# Substitutions in an antibody Fv directed at a BON domain protein

A surface that mixes exposed nonpolar groups with charged side chains poses a double problem: a binder must cover the former closely while leaving the latter with suitable partners or access to water. The BON domain-containing protein of Roseiarcus fermentans presents such a surface, largely on helices. All structures and binding effects described here are inferred by computation, and none has been measured.

Target sequence: MTDLGTQVANALHWNLAIPRHRVTAEEKQGLVVLQGVVELDQQKFCAEATARRVPGVVDVRNEIAVRDVNRLVGARREET

Starting Fv: VH: QVQLQQSGAELVRPGTSVKVSCKASGYTFTSRLIEWIKQRPGQGLEWIGVILPRDGGTNYNEKFRVKATLTADKSSSTAYMQLSSLTSDDSAVYFCARAAFDYWGQGTLVTVSA VL: DIVMTQAAPSVPVTPGESVSISCRSSKSLQYSDGNAQLFWFLQRPGQSPQVLIYRVSTRYSGVPDRFSGSGSGTAFTLRISRVEAEDVGVYYCMQTHGGPLTFGSGTRLEIK

Predicted starting complex, target first:
Amino acid sequence: MTDLGTQVANALHWNLAIPRHRVTAEEKQGLVVLQGVVELDQQKFCAEATARRVPGVVDVRNEIAVRDVNRLVGARREET
Amino acid sequence: QVQLQQSGAELVRPGTSVKVSCKASGYTFTSRLIEWIKQRPGQGLEWIGVILPRDGGTNYNEKFRVKATLTADKSSSTAYMQLSSLTSDDSAVYFCARAAFDYWGQGTLVTVSA
Amino acid sequence: DIVMTQAAPSVPVTPGESVSISCRSSKSLQYSDGNAQLFWFLQRPGQSPQVLIYRVSTRYSGVPDRFSGSGSGTAFTLRISRVEAEDVGVYYCMQTHGGPLTFGSGTRLEIK
Repeated sequence: MTDLGTQVANALHWNLAIPRHRVTAEEKQGLVVLQGVVELDQQKFCAEATARRVPGVVDVRNEIAVRDVNRLVGARREET
Repeated sequence: QVQLQQSGAELVRPGTSVKVSCKASGYTFTSRLIEWIKQRPGQGLEWIGVILPRDGGTNYNEKFRVKATLTADKSSSTAYMQLSSLTSDDSAVYFCARAAFDYWGQGTLVTVSA
Repeated sequence: DIVMTQAAPSVPVTPGESVSISCRSSKSLQYSDGNAQLFWFLQRPGQSPQVLIYRVSTRYSGVPDRFSGSGSGTAFTLRISRVEAEDVGVYYCMQTHGGPLTFGSGTRLEIK
């Protein structure tokens, strides 16, 4: 039986909309924390959606930063 | 019990817009994606897009990016899909579903008639 | 887009017998552990689709064990043993690997 953390990591790794090797996931008791750096807001959202589509995931905390080529500050800030 | 209750059938004219609702109950609305799927008679299932109600984030099938607009109202636990500039190709049954596709709404028939 | 192909539009079956439904993808859905993000749904007449299988072979809660899934790479199979009248409907495969989510064209299970 593949544990939930591994299922999420695999789903992220092979998703064509997410830059490979740029996003990681840690899972505990159904909570998934996503970390990494991507270039587009849509890639950050697609990573979260991918994790949430894995059965057993209860919630996601999306800490992925979207690269600002001039600075990488404020990555935790949510888009409005 | 988890339930997705969709709005009723719509008969509309070409060139107009329609808004389909999907009211969720029995779970924490903000914690799950809402997926939207189109089914035309004899043409199977097409994915339209997805919304995360917590922050309103969306991702669309490019074929529907201009046609469909997804929104969610957290206070009423209701997701919406608006279809614009309706043509006969938009006549279909539209479903909402919760990720990971374990619960689906009953479907909303939209008929676009001159 | 990843194209999902169900070559058979319908499959006739005698109640009590077994049937297999095939689904192929235009790109490999390979995971490092050999599993893919592949779903199977049943849509009975007049109803919404219902999920049967996720991750190729894992049954959703409440799905009878006479439904089983298998496959890897680009080729996937849903097997229904001891078919019952309530199994009549259209079966769809679907992938969530990338691009838009895409469904197969559907295979109608018919009692002959």

The prefixes H: and L: mark the binder's heavy and light chains, and unprefixed residues belong to the target. Numbering is sequential along each chain, not by an antibody scheme. Initially, the heavy chain covers F45, A49 and R52, with salt bridges to E48, R53 and D59, while the light chain lies against W14 and its neighbours. Each round tests a substitution against the reference, the best design so far.

## Round 1: H:N59H

H:N59, in CDR-H2, hydrogen-bonds to Q42 and packs against F45. The substitution H:N59H lowers predicted affinity. Histidine keeps both interactions and reaches C46, but L:H97 loses its backbone hydrogen bond to N15. The larger ring may fit only at a cost elsewhere.

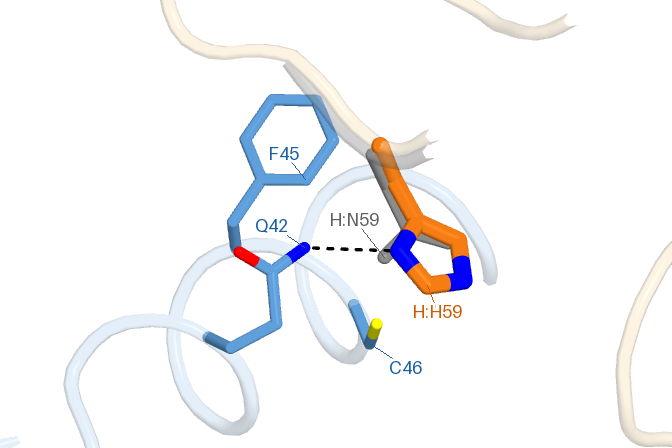
H:N59H beside Q42, F45 and C46, with the old side chain gray, the new one orange and target residues blue. The close-ups each come from a single predicted structure, whose polar contacts are dashed; the text follows the consensus of the predictions, so the two can differ.

## Round 2: H:F101T

H:F101, in CDR-H3, only grazes R53. With H:F101T in place, the binder is predicted to fall far short of the reference. No reliable pose emerges. Since the ring makes so little target contact, its role may be to support the loop or the pairing of the chains.

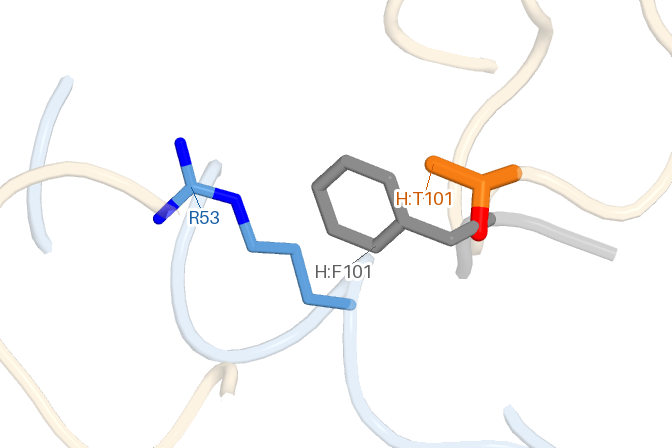
H:F101T near R53.

## Round 3: H:N59L

H:N59L replaces the amide that meets Q42 and F45 with a hydrocarbon. Modelled engagement of the target wanes. Leucine packs on F45 and C46 but cannot hydrogen-bond to Q42. The H:T58–Q42 and L:H97–N15 backbone bonds also go, although L:N35 gains a bond to T2. Histidine retained the Q42 bond and still fared worse, so lost polarity is unlikely to be the whole explanation.

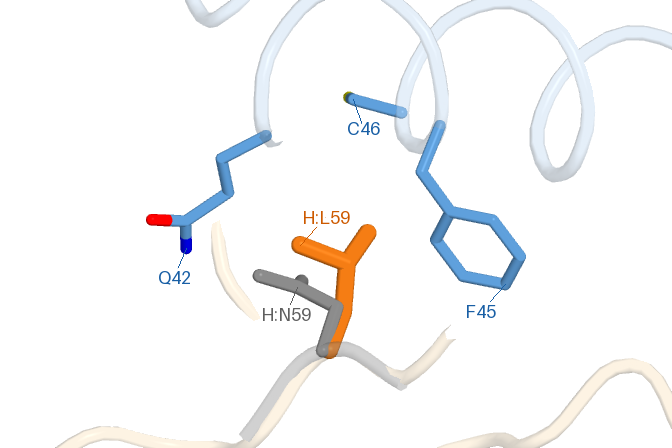
H:N59L with Q42, F45 and C46.

## Round 4: H:L33I

H:L33, in CDR-H1, rests on A49 and R52. With H:L33I, predicted binding weakens sharply. Isoleucine touches the same residues and L:F39 gains packing on P55, but the H:R54–D59, L:Q37–A11 and L:H97–N15 contacts disappear. Branching nearer the backbone may alter how the whole Fv sits.

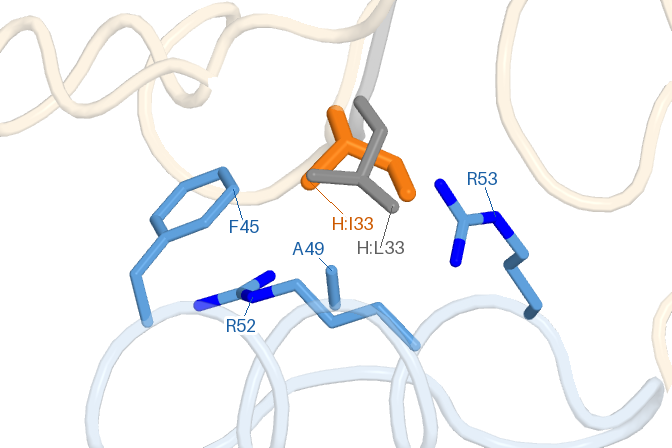
H:L33I among F45, A49, R52 and R53.

## Round 5: H:N59F

The binder is changed by H:N59F, again removing the asparagine against Q42 and F45. What follows is a large predicted impairment. The complex cannot be placed with confidence. Every replacement tried here is bulkier than asparagine, and the bulkiest fares worst, which suggests limited room.

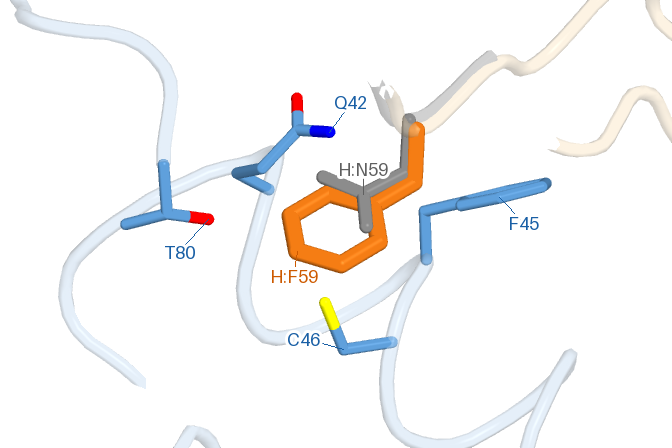
H:N59F with Q42, F45, C46 and T80.

## Round 6: H:A99N

H:A99, in CDR-H3, packs against R53. The H:A99N variant is dropped, as it is predicted to bind less well. Asparagine packs on R52 instead and hydrogen-bonds to its backbone, while the H:R54–D59 salt bridge is lost. The new bond apparently does not repay the cost of burying an amide and giving up the R53 contact.

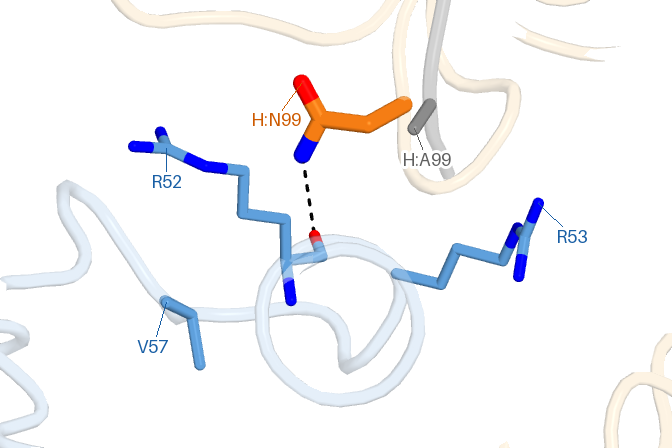
H:A99N with R52, R53 and V57.

## Round 7: H:L52G

H:L52, in CDR-H2, lies across F45 and R52. Predicted affinity falls steeply with H:L52G, and no dependable pose is found. Glycine probably leaves the aromatic ring and the arginine's aliphatic stem uncovered, and it may also loosen the loop.

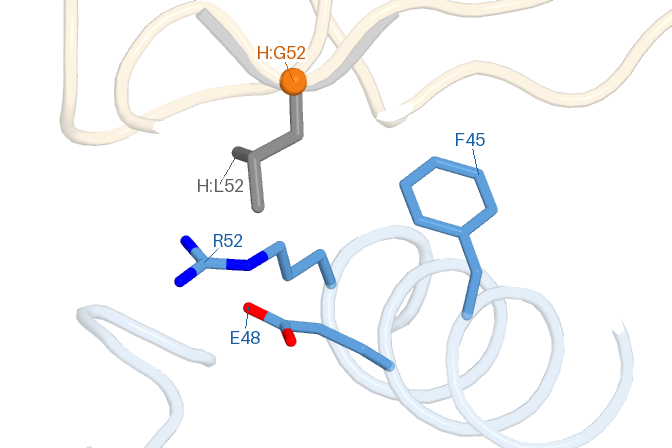
H:L52G laid onto the earlier design's pose, with F45, E48 and R52.

## Round 8: H:F101Y

H:F101Y adds a hydroxyl to the ring that brushes R53. With it in place, the binder is predicted to outbind the reference, and the substitution is carried forward.

Tyrosine still touches R53 only lightly. Elsewhere, L:D33 packs on T2, and both it and L:N35 hydrogen-bond to that residue, while the H:R54–D59, H:A100–R53 and L:Q37–A11 contacts lapse. These exchanges do not clearly explain the gain. Unlike threonine, however, tyrosine supplies a hydroxyl while preserving the ring, which may suit a position beside arginine.

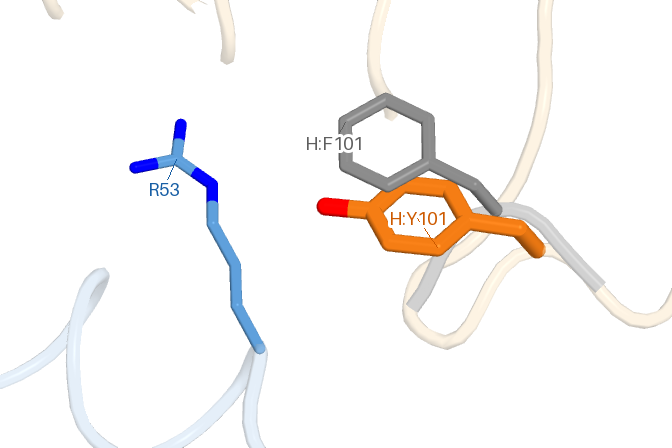
H:F101Y near R53.

## Round 9: H:R32Y

H:R32, in CDR-H1, has only marginal contact with R52. Modelled engagement by the H:R32Y variant declines greatly. Its pose is too uncertain to interpret, and the original contact does not explain the loss. The arginine may help organize the binder's own loops.

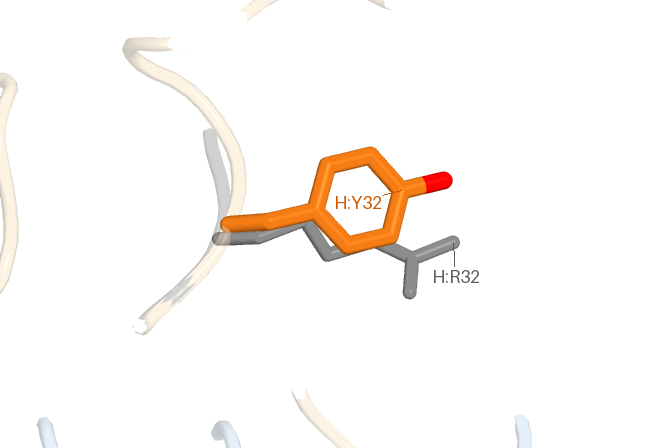
H:R32Y laid onto the earlier design's pose, with no target residue close enough to draw.

## Round 10: H:S31R

H:S31, also in CDR-H1, makes a backbone hydrogen bond to R52. With H:S31R, predicted binding improves, and this variant becomes the reference.

Arginine keeps that bond, packs on D59 and forms a salt bridge with it. The close approach of the like-charged H:D55 and E48 also disappears, as do hydrogen bonds from H:R54 to the V60 backbone and from L:D33 to T2. The likely benefit is a long cationic side chain that reaches an acid left without its salt bridge since round 8.

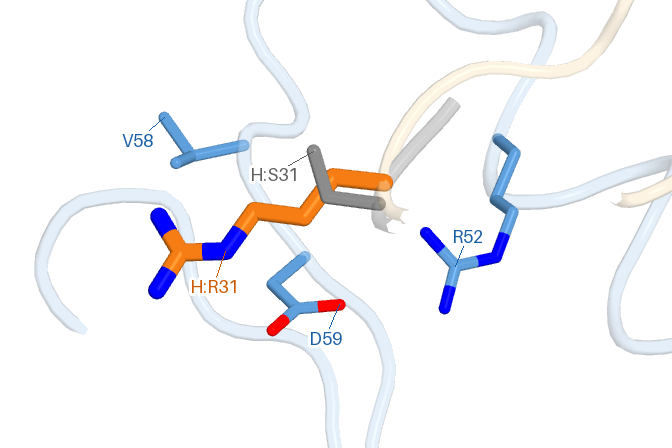
H:S31R with R52, V58 and D59.

## Round 11: L:G99F

L:G99, in CDR-L3, has no persistent target contact. Changing it by L:G99F brings a predicted impairment. Phenylalanine packs on A17, C46 and R53. The H:L33–R53, H:R54–V60 and L:H97–W14 pairs gain interactions, while L:F39 leaves P55. Added contact is evidently not enough, perhaps because the ring crowds the interface or the loop needs glycine's conformational freedom.

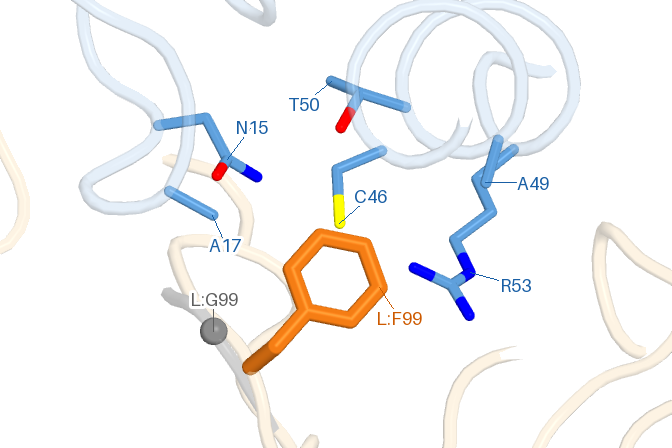
L:G99F with N15, A17, C46, A49, T50 and R53.

## Round 12: L:D33N

L:D33, in CDR-L1, skims T2, T6 and N10. The L:D33N variant offers neither gain nor loss in predicted binding and is not retained. Asparagine makes no steady target contact, and the L:H97–N15 backbone bond is lost. The charge at this peripheral position seems to matter little.

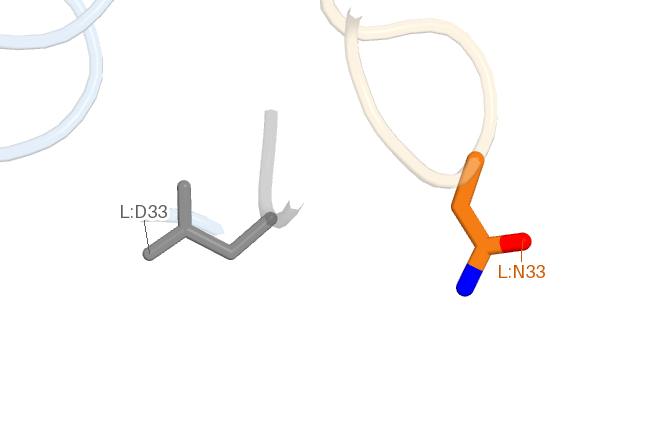
L:D33N with the old binder laid onto the new pose and no target residue close enough to draw.

## Round 13: L:Y54F

The framework residue L:Y54 packs on P55. Predicted affinity stays about level with L:Y54F, so the reference stands. Phenylalanine makes the same contact, suggesting that the ring does the work against proline and the hydroxyl is dispensable.

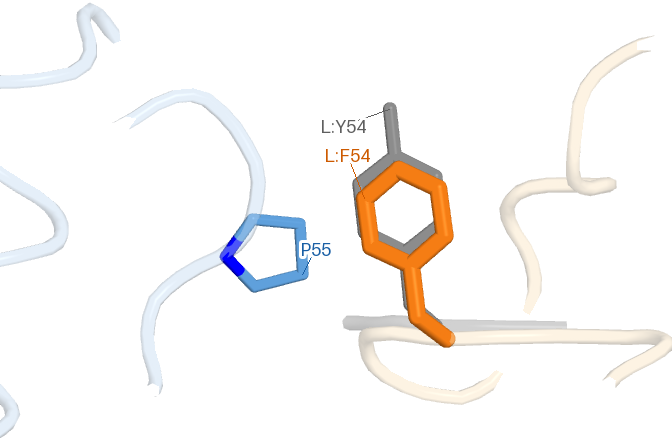
L:Y54F against P55.

## Round 14: H:A100P

H:A100, in CDR-H3, also packs on P55. With H:A100P in place, the binder is expected to surpass the reference, and the substitution is kept. Proline maintains the P55 contact, while the L:H97–N15 backbone bond is lost. No new contact explains the gain, but proline's restricted backbone may hold the loop in a shape suited to binding.

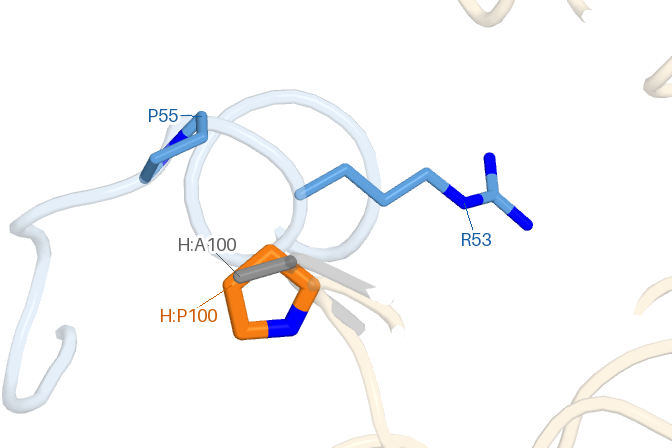
H:A100P with R53 and P55.

## Round 15: L:G99F

L:G99 still lacks steady target contact, and L:G99F is now tested in the background containing H:P100. Predicted engagement wanes markedly. The ring packs on N15, A17, C46 and R53, and the pose shifts. Together with round 11, this suggests that the interface cannot comfortably accommodate such bulk.

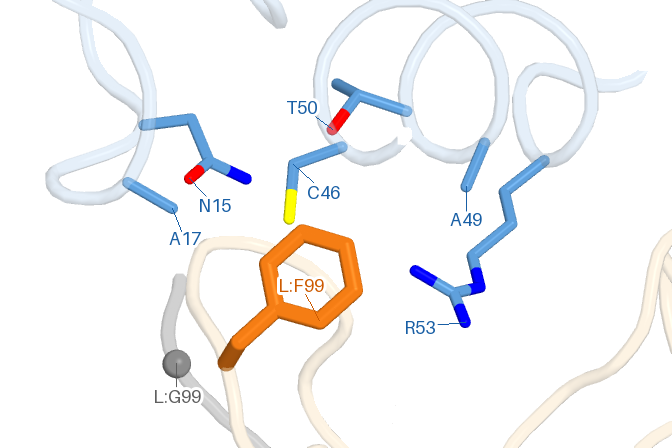
L:G99F in the H:P100 background, with N15, A17, C46, A49, T50 and R53.

## Round 16: H:D55Y

In the current reference, H:D55 of CDR-H2 again lies close to the like-charged E48. With H:D55Y, predicted binding holds steady, and the reference is unchanged. Tyrosine just reaches E48 and H:L33 gains packing on R53, but H:R54 loses its salt bridge to E48. Relief of the repulsion may be offset by that loss.

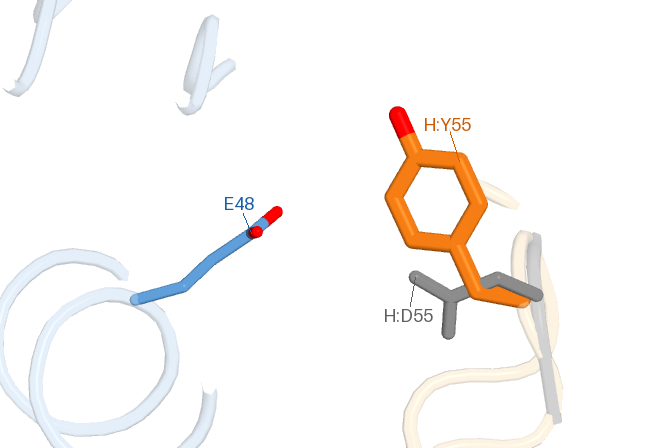
H:D55Y near E48.

## The resulting design

The best design is the reference established in round 14, carrying H:S31R, H:A100P and H:F101Y. It is predicted to bind far better than the starting Fv, and its interface is modelled with confidence. In this model H:Y101 hydrogen-bonds to R53, an interaction not evident when it was introduced, while H:N59 keeps its F45 packing without the Q42 bond.

Final Fv: VH: QVQLQQSGAELVRPGTSVKVSCKASGYTFTRRLIEWIKQRPGQGLEWIGVILPRDGGTNYNEKFRVKATLTADKSSSTAYMQLSSLTSDDSAVYFCARAPYDYWGQGTLVTVSA VL: DIVMTQAAPSVPVTPGESVSISCRSSKSLQYSDGNAQLFWFLQRPGQSPQVLIYRVSTRYSGVPDRFSGSGSGTAFTLRISRVEAEDVGVYYCMQTHGGPLTFGSGTRLEIK

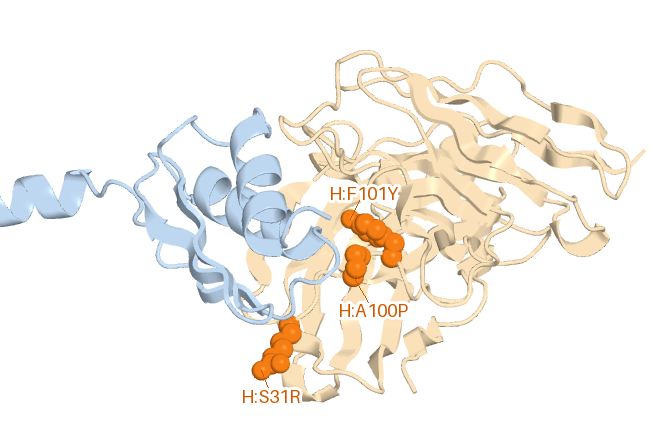
The final complex, with the target pale blue, the binder pale orange and side chains that differ from the start shown as orange spheres.

## What the target asks of a binder

The predictions favor close nonpolar packing over F45, A49 and R52, supplied by leucines at H:33 and H:52, with compact asparagine at H:59. Around this patch they favor complementary charge, notably arginine at H:31 for D59. The modelled salt bridges from H:R54 to E48 and H:E35 to R53, and the packing of L:Y31 and L:H97 on W14, complete the picture, although those positions were not varied.

Near R53 and P55, the preferred CDR-H3 has small alanine at H:99, rigid proline at H:100 and tyrosine at H:101. Either ring tested at L:54 serves against P55, and L:33 and H:55 each tolerate the alternative tried.

The predictions disfavor extra bulk at H:59, H:99 and L:99, isoleucine at H:33, and removal of the H:52 side chain. They also caution against giving up H:R32 or the ring at H:101, since a residue that makes little contact with the target may still support the interface.